# Antibody substitutions against an Imm11 family protein

The target was an Imm11 family protein from Flavobacteriales.

Target sequence: MKYYFLKHIINEGDIYIPFEYGDSITLLRDNKDSKLKKIPFVGKKETDYYAVTGHVISNHFKTFLELNTIPNIEFIPITFENKKKEELKAYAIKFTTTEDCIDPEKSDVVILLDTIREINKISFKKDFNMKFFLIKGYDYEIVVDNDMKEAMEKSNLKGISFTVIDENYKF

Starting Fv, numbered sequentially along each chain: VH: QVQLQQSGAELARPGASVKLSCKASGYNITERVIQWLKQRPGQGLEWIGAIFIRDGYKKFTQKFKDKATLTADKSSTTAYMQLSSLASEDSAVYYCARFNTDYFPIAYWGQGTTLTVSS VL: QAVVTQESALTTSPGETVTLTCRSSTGIDEDSTLVNWVQEKPDHLFTGLIGGTDDRGPGVPARFSGSLIGDKAALIITGAQTEDEAIYFCALEYGGIWVFGGGTKLTVL

All structures and binding outcomes were computed, not measured.

## Heavy N to D at position 100; light G to N at position 96

Heavy N100 had no stable target contact, and light G96 only grazed target Y16. Predicted binding was far stronger, making this variant the best design so far. Light N96 rested against target Y16 and F19 and hydrogen-bonded to the F19 backbone, while heavy D100 found no steady partner. The new amide probably helped, although neither substitution was tested alone.

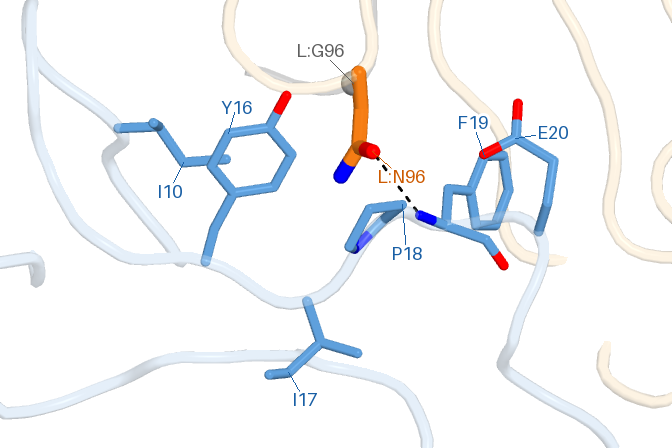
Light G to N at position 96 near target Y16 and F19, with the old residue gray, the new orange and the target blue. Each close-up shows one of several predicted models, with close polar atoms joined by dashes; the description keeps to bonds found in a majority of the models.

## Heavy F to T at position 52; light L to F at position 34 and D to Q at position 55

Heavy F52 touched target F19, G22, D23 and T53, light L34 touched target V42, and light D55 paired with target K83. The variant underperformed in silico. Heavy T52 merely brushed target F19, and both light-chain interactions disappeared, so lost packing and charge pairing could each have contributed.

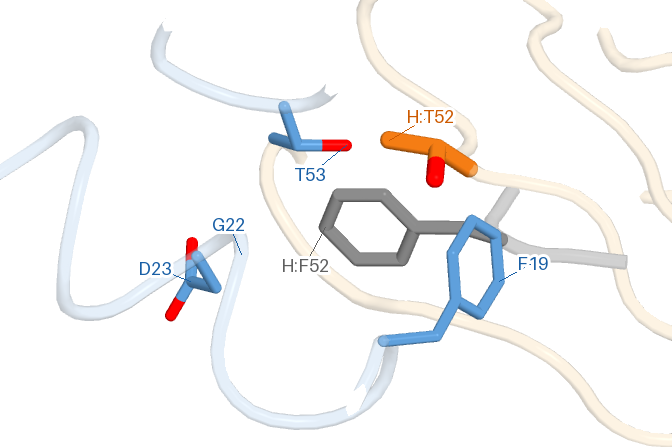
Heavy F to T at position 52 near target F19, G22, D23 and T53.

## Heavy Y to A at position 57 and F to M at position 104; light N to G at position 96

Heavy Y57 lay against target F19 and V52, heavy F104 against target P18 and Y21, and light N96 against target Y16 and F19. The calculation disfavored this combination. Contacts from these positions to target V52, P18 and the F19 backbone were lost, suggesting that the smaller residues held this surface less closely.

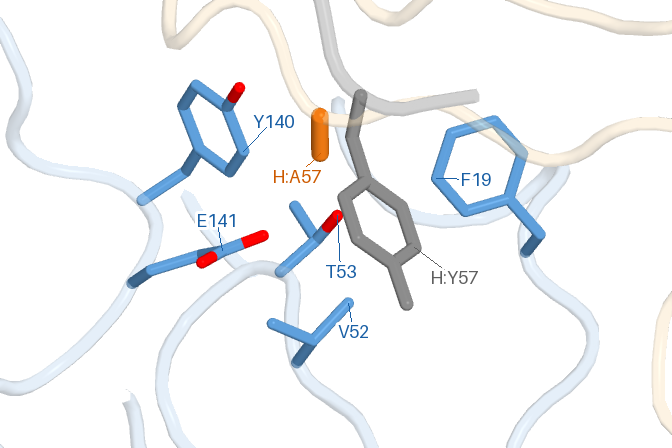
Heavy Y to A at position 57 near target F19, V52 and Y140.

## Light Y to Q at position 94

Light Y94 only skimmed target Y16. Predicted binding was essentially unchanged, and the substitution was not kept. Glutamine made the same glancing contact, suggesting that the ring added little.

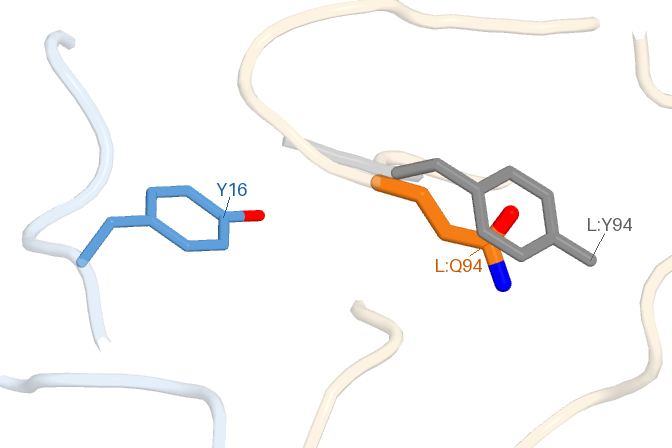
Light Y to Q at position 94 beside target Y16.

## Heavy I to P at position 53, T to N at position 101 and F to M at position 104

Of these heavy residues, only F104 consistently touched the target, at P18 and Y21. The variant ranked higher and became the best design so far. Heavy M104 retained target Y21, heavy N101 brushed it, and light L34 picked up target P18. Heavy P53 made no stable contact but may have stiffened its loop; the contacts did not clearly explain the gain.

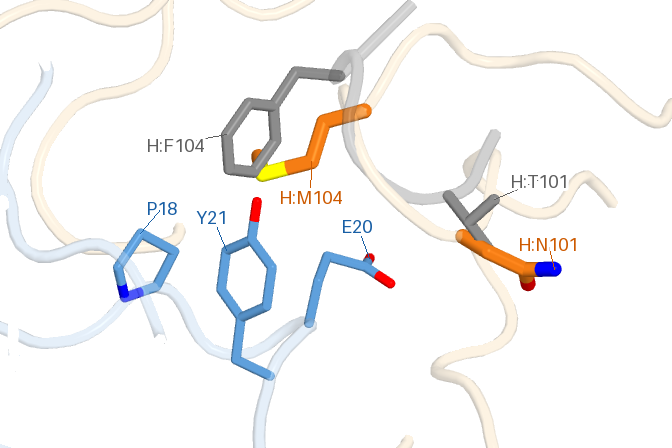
Heavy F to M at position 104 and T to N at position 101 near target P18 and Y21.

## Heavy T to P at position 30; light D to T at position 29 and L to T at position 34

Heavy T30 grazed target D23, light D29 formed a salt bridge with target K44, and light L34 covered target P18 and V42. These substitutions were predicted to diminish binding greatly. The bridge vanished, light T34 scarcely reached target V42, and heavy P30 lost contact. Threonine probably replaced neither aspartate's charge nor leucine's hydrophobic reach.

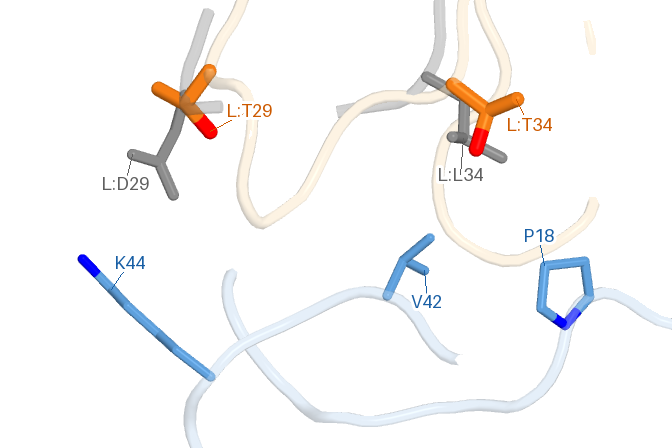
Light L to T at position 34 and D to T at position 29 near target P18, V42 and K44.

## Heavy D to P at position 55, Y to F at position 57 and D to Q at position 102

Heavy D55 hydrogen-bonded to target T53, heavy Y57 touched target F19, V52 and Y140, and heavy D102 brushed target L36. Predicted binding was weaker. Phenylalanine preserved the ring's contacts and glutamine stayed peripheral. Proline's side chain could not hydrogen-bond to target T53, one plausible cause of the decline.

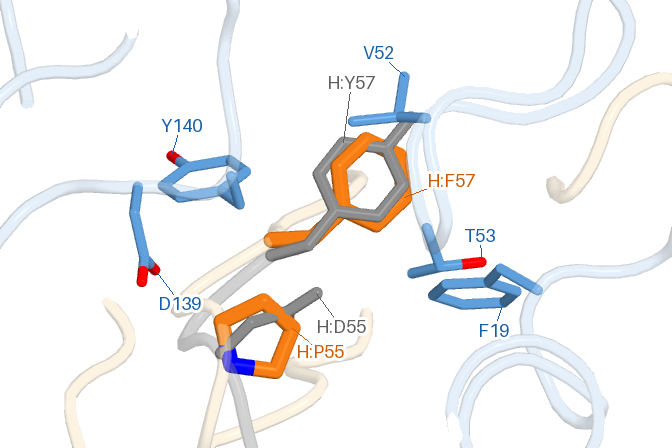
Heavy Y to F at position 57 and D to P at position 55 near target F19, T53 and Y140.

## Light D to V at position 31, G to L at position 52 and Y to I at position 94

Light D31 touched target G43 and K44 and paired with target K84; light G52 and Y94 skimmed target K83 and Y16, respectively. The variant ranked about level and was set aside. Light V31 lost the salt bridge but kept a backbone hydrogen bond to target G43. Its added contact with target N82, and a backbone hydrogen bond from light L52 to target K83, may have compensated.

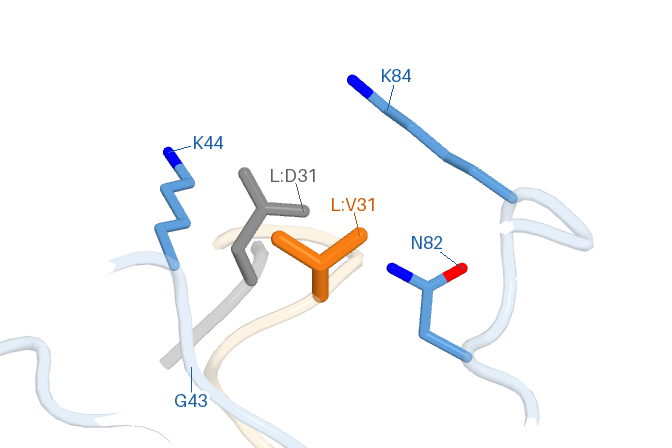
Light D to V at position 31 near target G43, K44, N82 and K84.

## Heavy V to S at position 33 and Y to K at position 57

Heavy V33 sat against target F19 and E20, and heavy Y57 against target F19, V52 and Y140. The pair ranked lower. Serine hydrogen-bonded to target E20 and lysine to the target D139 backbone, but both let go of target F19. The polar bonds apparently did not repay the lost hydrophobic cover.

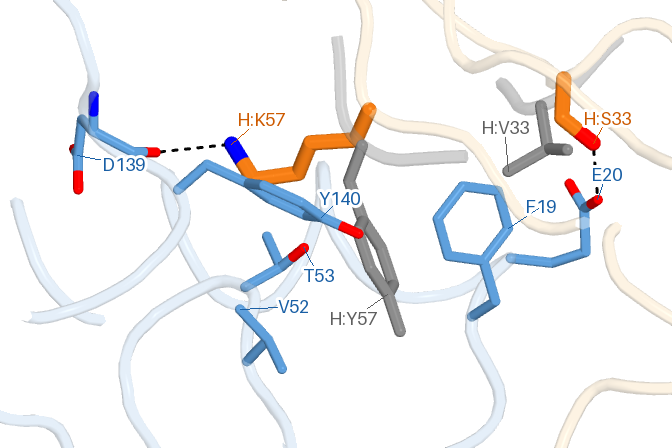
Heavy Y to K at position 57 and V to S at position 33 near target F19, E20 and D139.

## Heavy F to V at position 52; light D to E at position 31

Heavy F52 spanned target F19, G22, D23 and T53, while light D31 paired with target K84. The variant was disfavored by the calculation. Valine retained only target F19; glutamate kept the salt bridge but approached target E86. Reduced packing, charge repulsion or both could have been responsible.

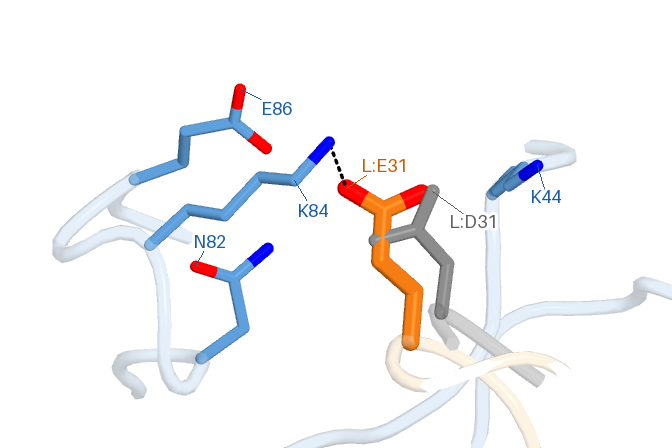
Light D to E at position 31 near target K44, K84 and E86.

## Heavy D to R at position 55; light D to W at position 31 and N to K at position 96

Heavy D55, light D31 and light N96 made polar interactions with target T53, K84 and the F19 backbone, respectively. The variant underperformed severely in silico. Its modelled placement was too uncertain to interpret contacts, though added bulk and positive charge may have been incompatible with the site.

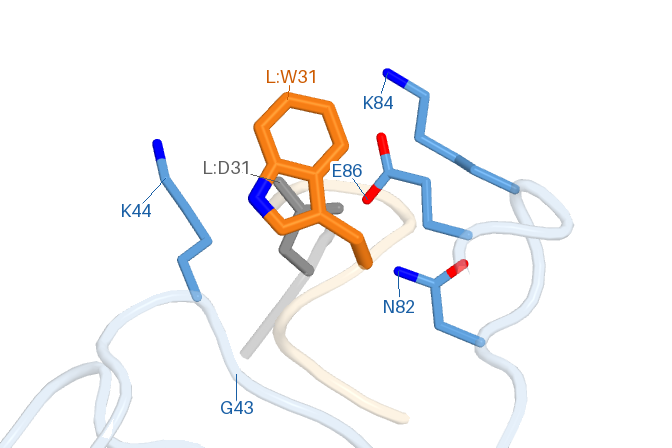
Light D to W at position 31 with target G43, K44 and K84.

## Heavy V to S at position 33 and F to L at position 52; light N to G at position 96

All three original residues touched target F19. Predicted binding was far weaker. Serine only brushed target F19 and E20, leucine missed target G22 and D23, and glycine lost the hydrogen bond to the F19 backbone. Loosening several neighboring contacts probably compounded the cost.

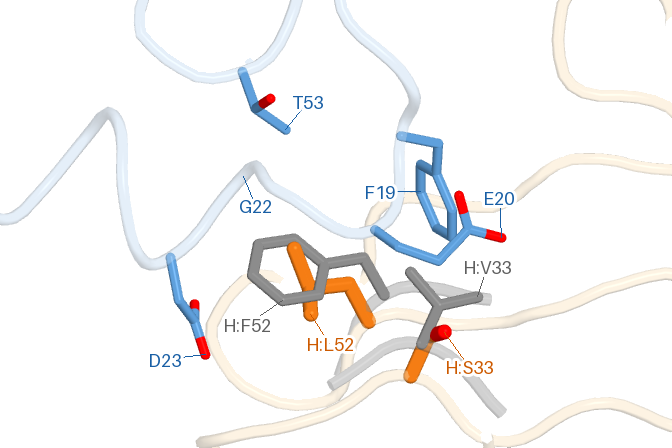
Heavy F to L at position 52 and V to S at position 33 near target F19, E20 and D23.

## Heavy Q to H at position 35

Heavy Q35 hydrogen-bonded to target E20. This single substitution was predicted to boost binding and joined the best design so far. Histidine kept that bond without adding contacts. Its more rigid ring may have presented the donor to the carboxylate more favorably.

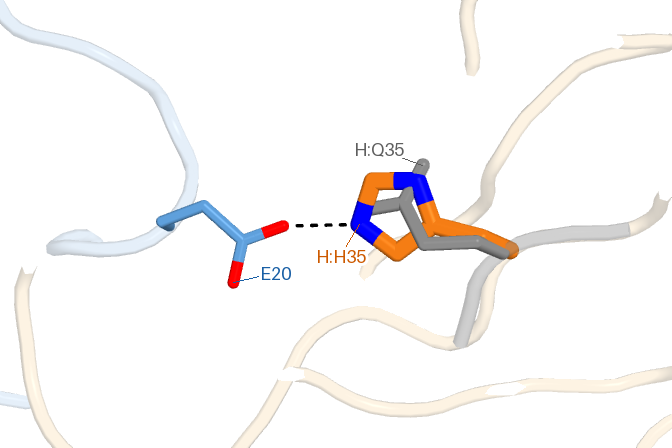
Heavy Q to H at position 35 beside target E20.

## Heavy D to N at position 55

Heavy D55 hydrogen-bonded to target T53 and leaned on target Y140. The calculation showed no clear preference, so aspartate stayed. Asparagine preserved both interactions, suggesting that shape and hydrogen bonding mattered more than charge.

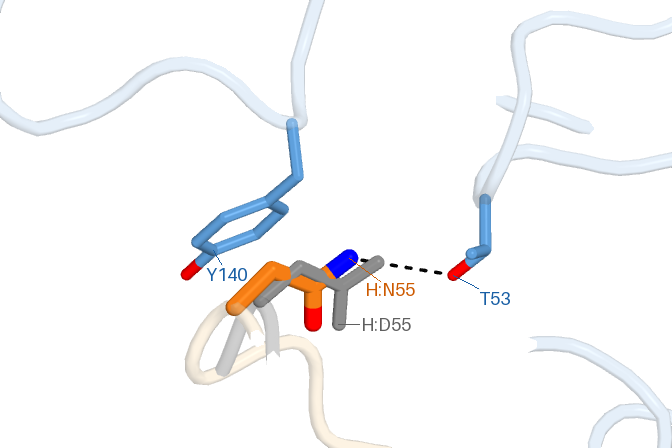
Heavy D to N at position 55 near target T53 and Y140.

## Heavy R to Y at position 32

Heavy R32 made only marginal contact with target D23. The variant performed similarly in silico and was not retained. Tyrosine brushed target K35 instead, consistent with a tolerant edge position.

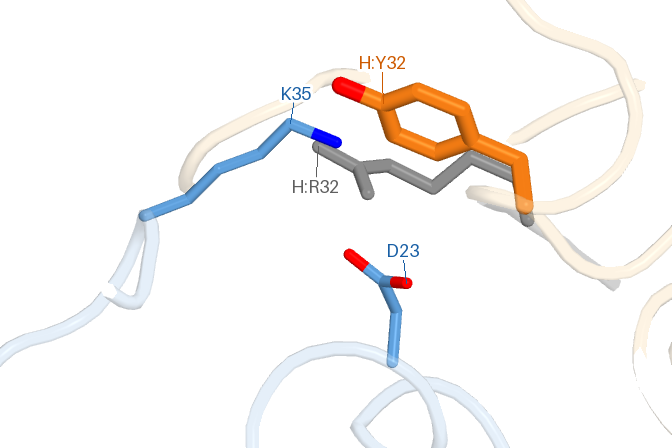
Heavy R to Y at position 32 near target D23 and K35.

## Heavy E to D at position 31 and F to L at position 52; light G to M at position 95

Heavy E31 touched target D23, heavy F52 touched target G22, D23 and T53, and the light G95 backbone hydrogen-bonded to target Y16. The variant ranked far lower. Heavy D31 sat near the like-charged target D23, and leucine contacted only target F19. These changes may have outweighed any benefit from methionine, which kept the backbone bond and reached target I10 and N11.

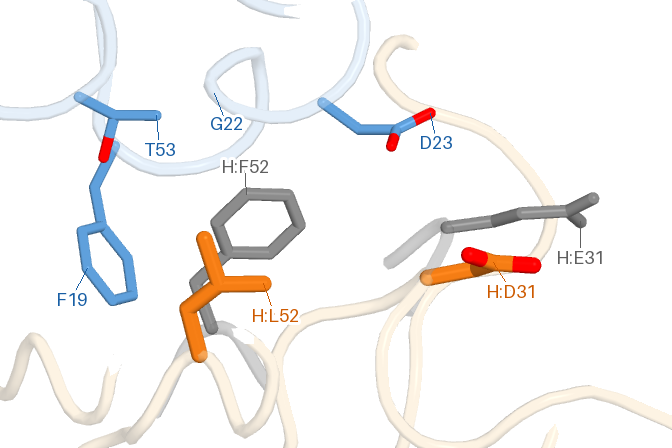
Heavy F to L at position 52 and E to D at position 31 near target F19, D23 and T53.

## Light S to D at position 32

Light S32 loosely bordered target G13, Y16, V42, G43 and K44. Predicted binding held steady, and serine stayed. Aspartate formed no salt bridge with target K44, suggesting that proximity to a lysine was not enough.

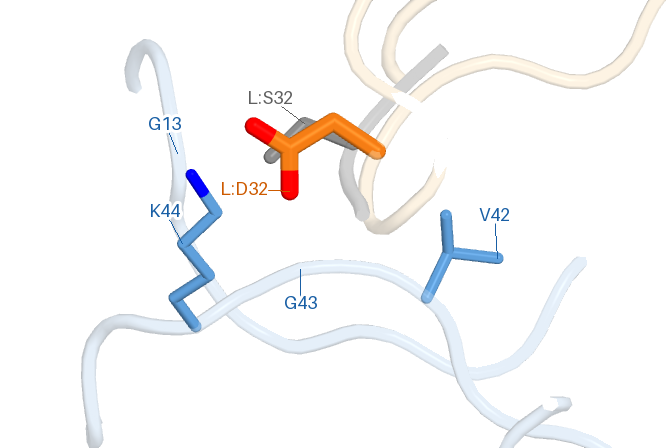
Light S to D at position 32 near target G13, V42, G43 and K44.

## The combined substitutions and what the predictions favored

The best design overall: VH: QVQLQQSGAELARPGASVKLSCKASGYNITERVIHWLKQRPGQGLEWIGAIFPRDGYKKFTQKFKDKATLTADKSSTTAYMQLSSLASEDSAVYYCARFDNDYMPIAYWGQGTTLTVSS VL: QAVVTQESALTTSPGETVTLTCRSSTGIDEDSTLVNWVQEKPDHLFTGLIGGTDDRGPGVPARFSGSLIGDKAALIITGAQTEDEAIYFCALEYGNIWVFGGGTKLTVL

Its heavy chain carried Q to H at position 35, I to P at position 53, N to D at position 100, T to N at position 101 and F to M at position 104. Its light chain carried G to N at position 96. Predicted binding was far stronger than at the start, with a confidently modelled interface.

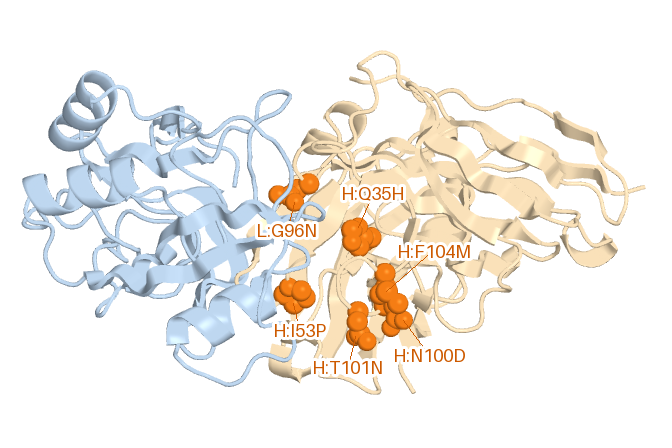
The final complex, with the target pale blue, the binder pale orange and substituted side chains as orange spheres.

The predictions favored close packing around target F19 and its neighbors, with valine at heavy 33, phenylalanine at heavy 52 and tyrosine at heavy 57, plus leucine at light 34 against target V42. They also favored well-placed polar groups: heavy H35 for target E20, the only gain isolated to one substitution; light N96 for the target F19 backbone; and aspartate or asparagine at heavy 55 for target T53. Light-chain aspartates 29, 31, 54 and 55 paired with target K44, K83 and K84, although the charge at light 31 appeared replaceable.

The calculation disfavored variants that shrank heavy F52, replaced light N96 or L34, neutralized light D29 or D55, or introduced like-charge encounters with target D23 or E86. Each of these warnings came from combined substitutions, so the individual costs remained uncertain.